# A helical minibinder against a Rhodobacterales methyltransferase

The target was a methyltransferase family protein from Rhodobacterales, possibly a single domain of it. Its site consisted mostly of loops, flanked by helical residues.

Target sequence: MARVDLVNAYLKEGILEVGGWCVPQLWQTLWPLYQEVGDGPVAEIGVFEGKFLIGLCKTFGTSKKNMATAIDVFDMQQFNLDGAGVGNLEKLQHNLRRQGIQKNHVHYVTADSLALRAPDLAEFLGRTGPAHFFSVDGCHEVVHTVNDIEFAMYVTAPNGIIAVDDYTNANWPGVQEAVARMYLMGNYSFVPLVVTANKLLLCSYSFHDRYLKAVHSYIKTNHPKTQMKKVKRFGFDTLTVMPNHAVWEDLV

Starting binder: GLNELMDETLEAMEEIAELFRALIKEMREEGVDKKLVYAVIDALFEHEFIMKNVRKLFRRIRRQ

Modelled complex:
């Protein structure tokens, strides 16, 4: 089965079986970026039940060679269930298995991401190699978000993508503050590329022009009803991609 | 107490999400118009977005 068919099957049906929030229209952006970046390791801080991570796994070809890393506190049992046994990590593993992602193709890191240090960076790189896609969706306090983005910037491949969730969410202004602080501190390792689906996507400066053109061209050709607006963010051309709510057509 | 009420709130929201999923499955099996199925899927996604925000808020409250 071709990669595109596996991804479309998840986006049309499988995604509905997994708890959490992720809209399939995000793949109008992720698919052309995957075509530029290629198969490789993926990671997420703030995995919950795996809705986004599973989509990343199917898109970037998660396997023994290109493993996924799930970083979370995995303590949501305190919020959801009174010791019922179905919760954080067990629910994630159930969803992965149900969606055809082998348990031994995913590395689980149970941690408050603020406690991750230089040895943890080296362990990540030694275990999986640099990530082709890294999703930051953890605690949205400014300090946590800065730390998570810094971790992501260190372990993401030069051609890779970092996603910062809730960037446009008015309830969590600390996310935009964290991104702004990174650039005020002079860290331009990764720069703004796309804003879409509640996320800011970042890429390395040297790939920025190439990836911007790839996303724009793909959407213009394959999703002509999706509106795009180019806006400078922190000095870099950034596409705001505004898909409709529709999920019933092939998105890749 | 407060923690128990927060847990009960999240559990209730998850039950609603499960009902949405069951409803969507039944609508598809009954051949309900795709535009109507699509509207219910959108409602589920909006509910899940709210749940995501509530979960993060409750974690912040517990850390205080």

The 64-residue binder had two helices, with the second running across the site from target W248, past W21, to W172. All structures and binding outcomes here are predictions, with no experimental measurements behind them.

Every change was made in the binder, on the current lead, and was carried forward only where stated.

## Variant 1: F49->I, R62->P

F49 had packed against target W21 and N198, while R62 had no stable partner. The predicted hold on the target was far looser than the starting design's. No reliable pose emerged, perhaps because the aromatic ring was gone or proline disrupted the helix.

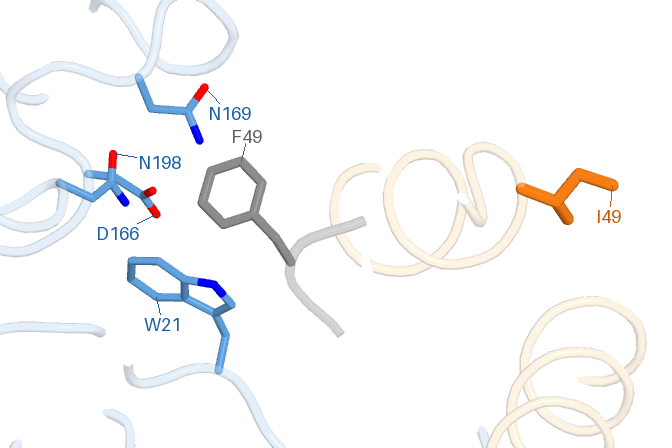
F49->I overlaid on the earlier pose near target W21 and N198, with the old side chain gray, the new one orange and target residues blue. In every panel, a dashed line is a polar contact in that particular model; the text follows the consensus of the predictions, so the two can differ.

## Variant 2: F49->G, K56->E

Alongside F49, this changed K56, which had paired with target D137 and contacted G138, H140 and W172. Predicted engagement waned sharply, and the binder could not be placed with confidence. Glycine offered no side chain for packing, and glutamate probably faced repulsion from the acidic patch.

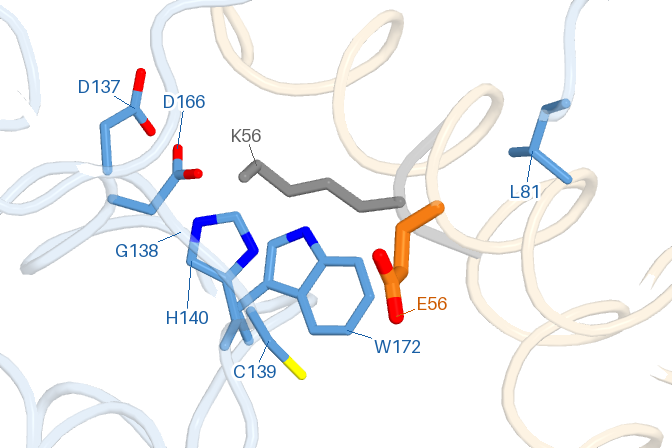
K56->E with target D137, H140, D166 and W172.

## Variant 3: K25->R, F58->V

Neither residue had touched the target consistently. This variant was predicted to bind tighter and became the current lead. R25 formed a salt bridge with target E17, plausibly through arginine's longer reach. V58 remained unengaged, though its contribution was not tested separately.

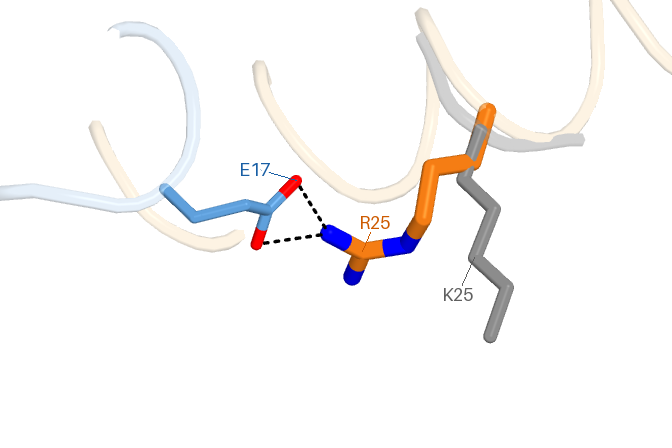
K25->R with target E17.

## Variant 4: R21->W, F45->L

R21 had hydrogen-bonded to the target's L16 backbone, and F45 had rested on target L16, V23, P24 and W248. The result was probably a much weaker binder than the current lead. With no dependable pose, either tryptophan's bulk or leucine's reduced packing surface could have been responsible.

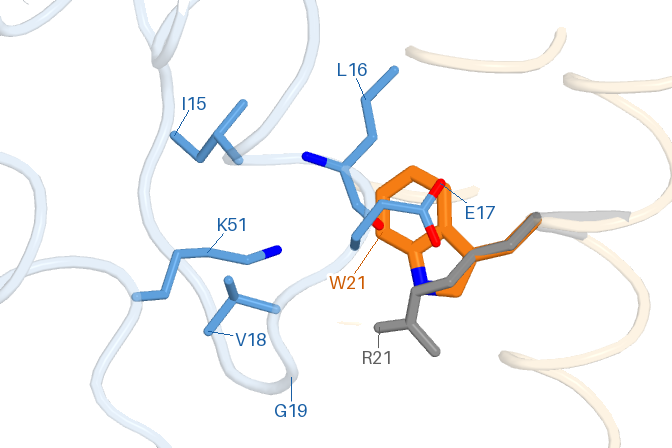
R21->W overlaid on the earlier pose near target L16, E17 and K51.

## Variant 5: R28->K, I41->R, L44->F

R28 had grazed target K12, E13 and L16, I41 had packed on target L16 and W248, and L44 had lacked a partner. The modelled hold tightened, making this the current lead.

K28 paired with target E13, R41 hydrogen-bonded to the target's L11 and K12 backbone, and F44 covered target L16. Together they appeared to complement both the polar and greasy faces of this helical stretch.

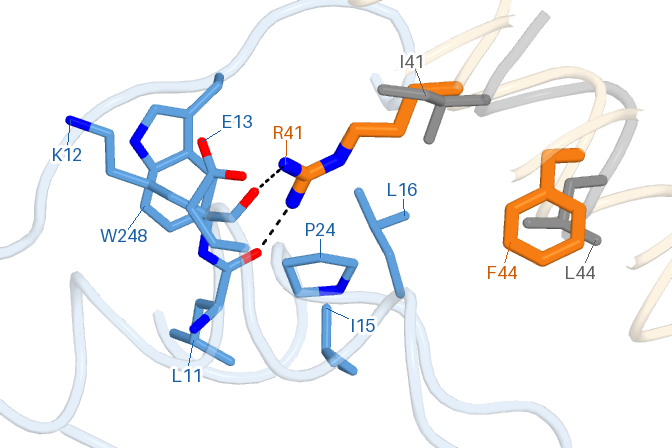
I41->R and L44->F with target L11, K12 and L16.

## Variant 6: F44->L, R55->Y, R59->M

F44 had covered target L16, R55 had lain against target F48, and R59 had been free. Predicted binding deteriorated. L44 scarcely reached target L16, Y55 stayed on target F48, and M59 brushed target V73. The pose shifted and binder R41 lost contacts, suggesting that the larger F44 had helped seat this end.

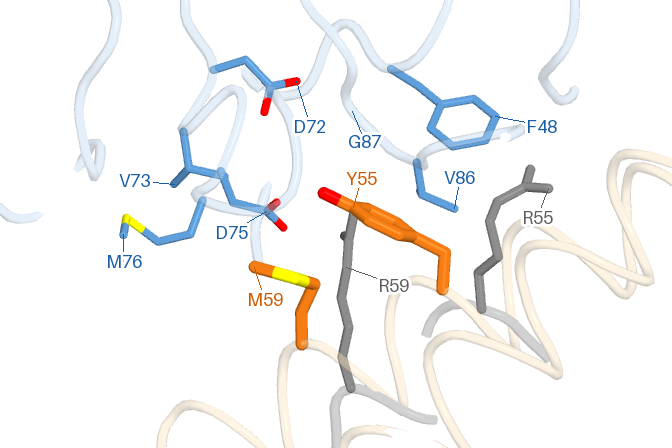
R55->Y and R59->M with target F48 and V73.

## Variant 7: R21->V, R60->W

R21 had bonded to the target's L16 backbone, and R60 had packed on target W172. The computed hold was looser than the current lead's. V21 merely packed on target L16, while W60 hydrogen-bonded to target E141, which lost its salt bridge to binder R63. The new contacts apparently did not repay those lost.

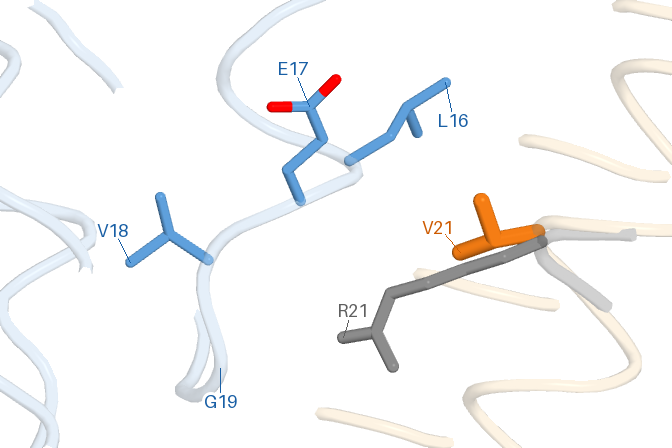
R21->V with target L16 and E17.

## Variant 8: R41->E, F45->K, L57->M

R41 had gripped the target's L11 and K12 backbone, F45 had packed on target L16 and P24, and L57 on target W172. Modelled engagement fell steeply. M57 kept its contact, but E41 and K45 only skimmed the surface and the pose moved. Glutamate could not donate arginine's hydrogen bonds, and lysine probably suited the largely nonpolar patch poorly.

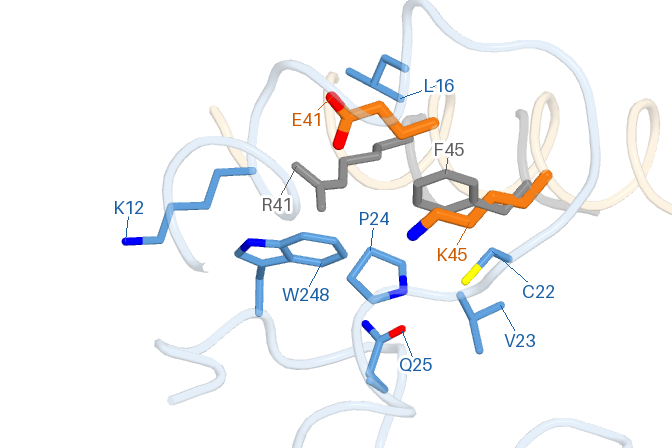
F45->K and R41->E with target K12, L16, V23 and W248.

## Variant 9: F49->Y, K52->W

F49 and K52 had both leaned on target W21, with K52 also pairing with target D137 and D165. This variant was predicted to bind more weakly. Y49 kept target W21 but lost N198, and W52 spread over target G20, W21 and F48 without the salt bridges. The added bulk may have unsettled binder F45, which also lost contacts.

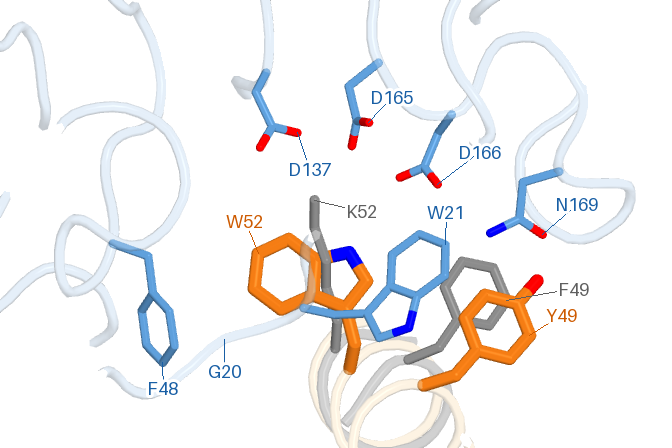
K52->W and F49->Y with target W21, F48, D137 and D165.

## Variant 10: Y38->N, N53->L

Y38 had packed on target W248, and N53 had hydrogen-bonded to target N169 and W172. The binder was probably far weaker than the current lead. N38 still touched target W248, and L53 packed on target N171 and W172. Losing the asparagine's hydrogen bonds, the tyrosine's broad ring, or both could explain the drop.

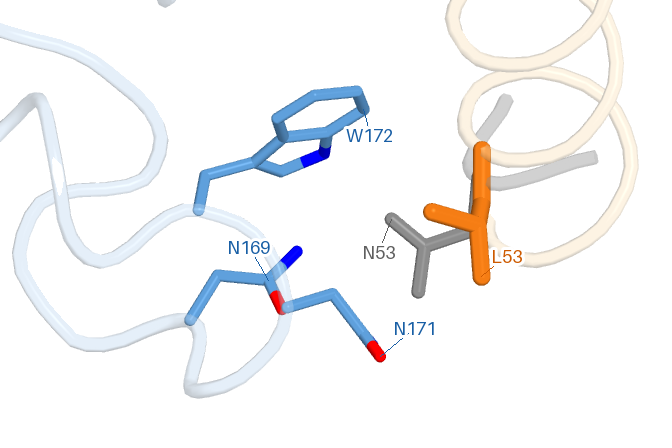
N53->L with target N169, N171 and W172.

## Variant 11: R41->Y, R59->I

R41 had bonded to the target's L11 and K12 backbone, while R59 had no lasting contact. The predicted hold was neither tighter nor looser, and the current lead stayed. Y41 kept the bond to target K12 and packed on L16 and W248, while I59 met target D82 and G83. Tyrosine seemed able to reproduce arginine's mix of reach and hydrogen bonding.

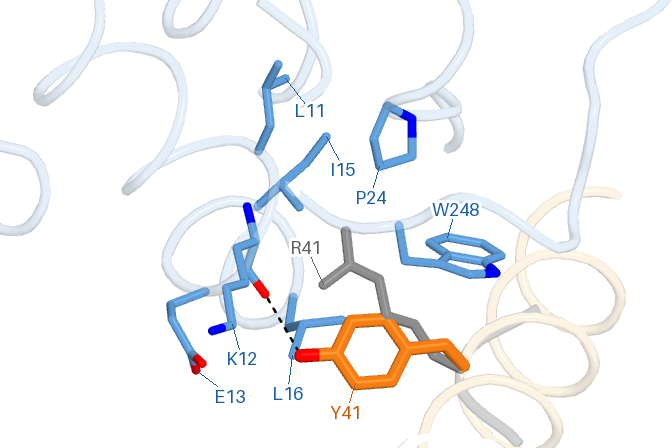
R41->Y with target K12, L16 and W248.

## Variant 12: R21->K, F45->L, R63->K

R21 had bonded to the target's L16 backbone, F45 had covered target L16 and P24, and R63 had paired with target E141. Predicted binding deteriorated greatly. Neither lysine preserved its arginine's interaction, and L45 moved onto target W21, V23 and H245. Positive charge alone was apparently insufficient, although leucine may have shared the blame.

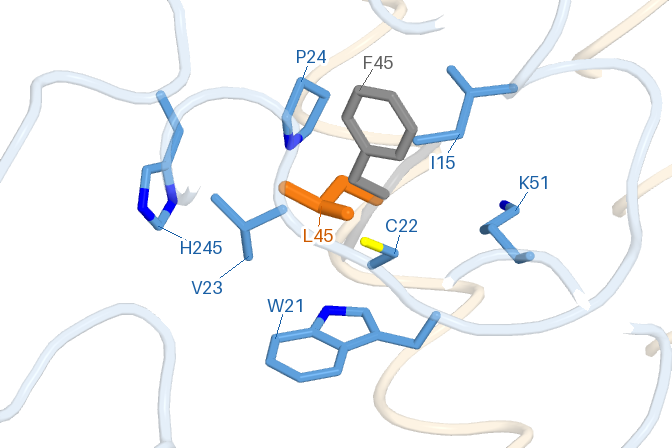
F45->L with target W21, V23, P24 and H245.

## Variant 13: Y38->K, E48->K

Y38 had rested on target W248, and E48 had packed on target G20 and W21 while pairing with K51. The modelled hold was far looser, with no trustworthy pose. Charge reversal beside target K51 probably introduced repulsion, and the tyrosine's packing was sacrificed too.

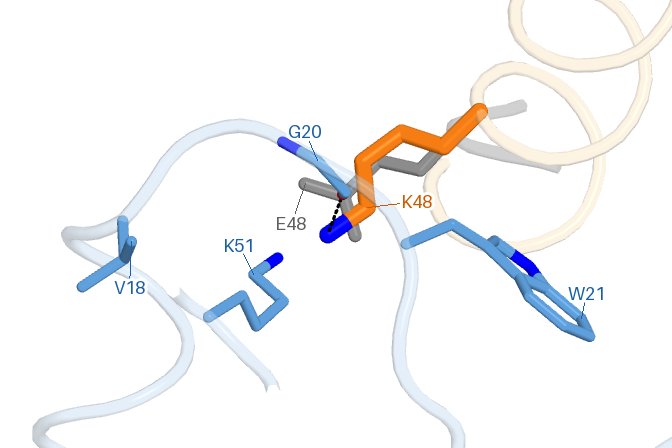
E48->K with target G20, W21 and K51.

## Variant 14: K28->D, R60->H

K28 had paired with target E13, and R60 had lain on target W172. Computed engagement waned. D28 found no partner, H60 only brushed target H140 and E141, and binder K56 lost target H140. Both replacements were shorter and gave up positive charge near target glutamates, a likely disadvantage.

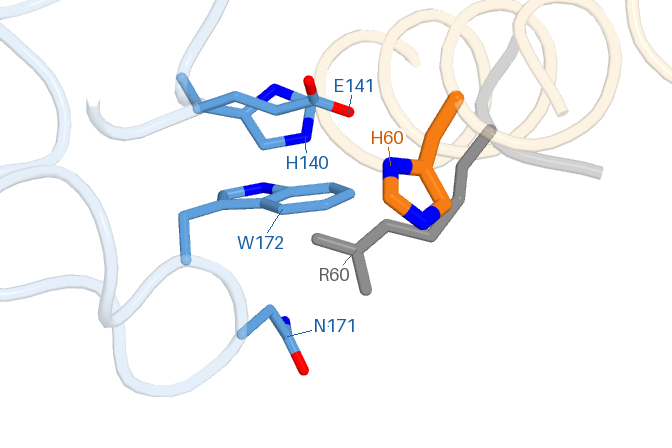
R60->H with target H140, E141 and W172.

## Variant 15: E18->D, F45->N

E18 had made no regular contact, while F45 had packed on target L16 and P24 and bonded through its backbone to W21. This variant was predicted to bind tighter and became the current lead.

N45 hydrogen-bonded to target W21 and the C22 backbone, while D18 stayed free. Binder K34 and Y38 also engaged target E249. The compact amide probably satisfied polar groups on this loop that phenylalanine's ring could not, though it was not tested alone.

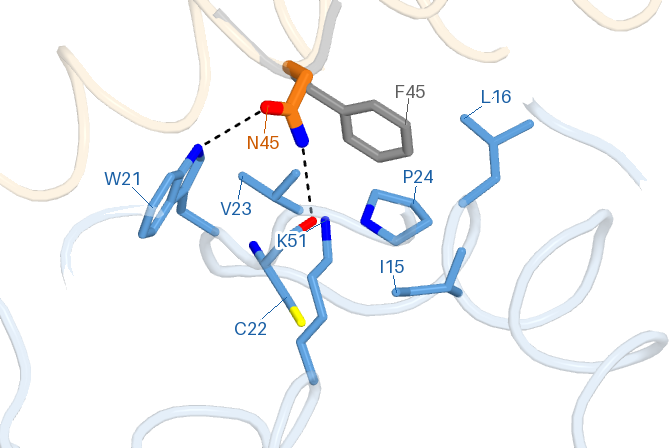
F45->N with target W21, C22 and P24.

## Variant 16: N45->Y, R60->F

N45 had bonded to target W21 and C22, and R60 had packed on target W172. This was probably a much weaker binder. Y45 packed on target W248 instead, and F60 hardly touched target E141 or W172. Tyrosine seemed too long to recover asparagine's bonds, and phenylalanine lacked arginine's reach.

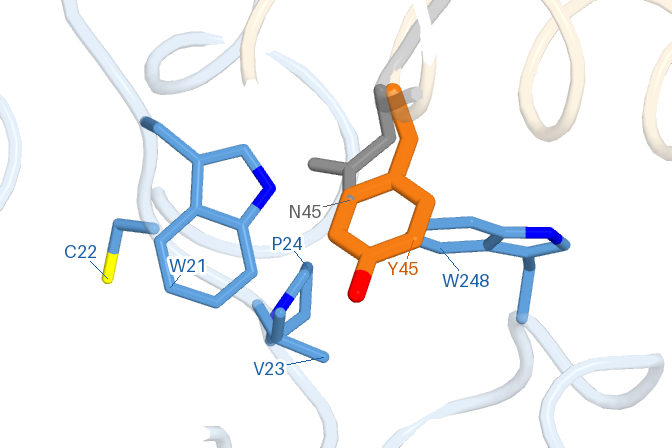
N45->Y with target W21, C22 and W248.

## Variant 17: R41->K, K52->T, R63->Q

R41 had held the target's L11 and K12 backbone, K52 had paired with target D137 and D165, and R63 with target E141. The predicted hold loosened greatly. K41 lost target L11 but kept K12 and paired with E13. T52 and Q63 made no salt bridges, and binder N45 lost its bond to target W21. These scattered losses may have added up.

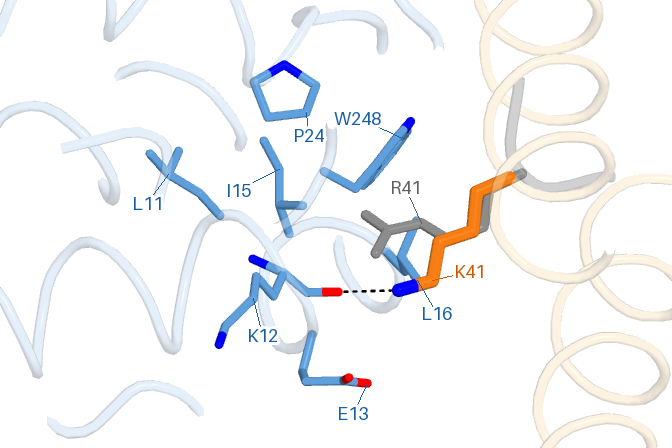
R41->K with target L11, K12, E13 and W248.

## Variant 18: K35->E, E46->A, K52->S

K35 and E46 had no steady partners, whereas K52 had touched target W21, D137 and D165. Predicted binding remained comparable, and the current lead stayed. E35 and A46 were unengaged, and S52 only grazed target W21. The contacts did not explain this tolerance, so K52's salt bridges were either dispensable or compensated for.

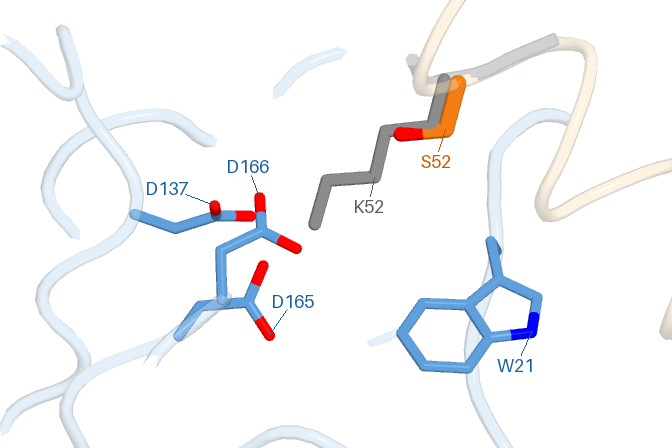
K52->S with target W21, D137 and D165.

## What the target wants

The best design was variant 15, predicted to bind far better than the start, with a confidently modelled interface. It carried E18->D, K25->R, R28->K, I41->R, L44->F, F45->N and F58->V.

Final binder: GLNELMDETLEAMEEIADLFRALIREMKEEGVDKKLVYAVRDAFNEHEFIMKNVRKLVRRIRRQ

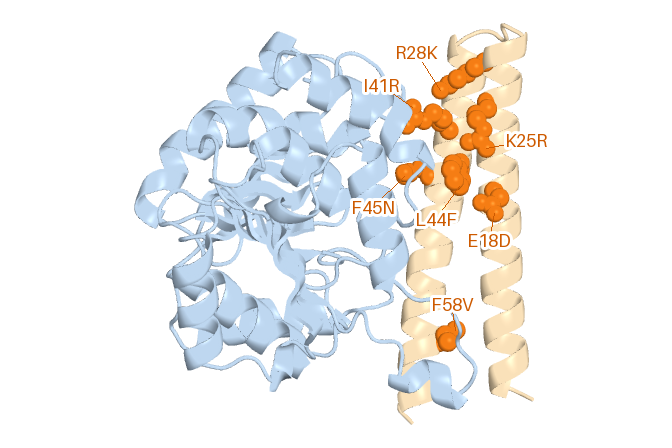
The final complex, with the target pale blue, the binder pale orange and side chains differing from the start as orange spheres.

Most positions were changed only in combination, so individual assignments are inferences. On the binder's first helix, the predictions favored R21 against the target's L16 backbone, with R25 and K28 facing target E17 and E13.

On the second helix, they favored aromatic Y38, F44 and F49 against target W248, L16 and W21, respectively. Binder position 41 suited a long hydrogen-bond donor, arginine or tyrosine, and position 45 a small amide. Binder E48 complemented target K51, and N53 bonded to target N169 and W172. Binder K56 and R63 answered the target's acidic D137, D166 and E141, while R60 lay on target W172. Binder position 52 was more forgiving, accepting serine in one combination.

The predictions argued against reversing charge at binder positions 28, 48 or 56, placing leucine, lysine or tyrosine at 45, putting rings at 60, and assuming that lysine can replace an interface arginine.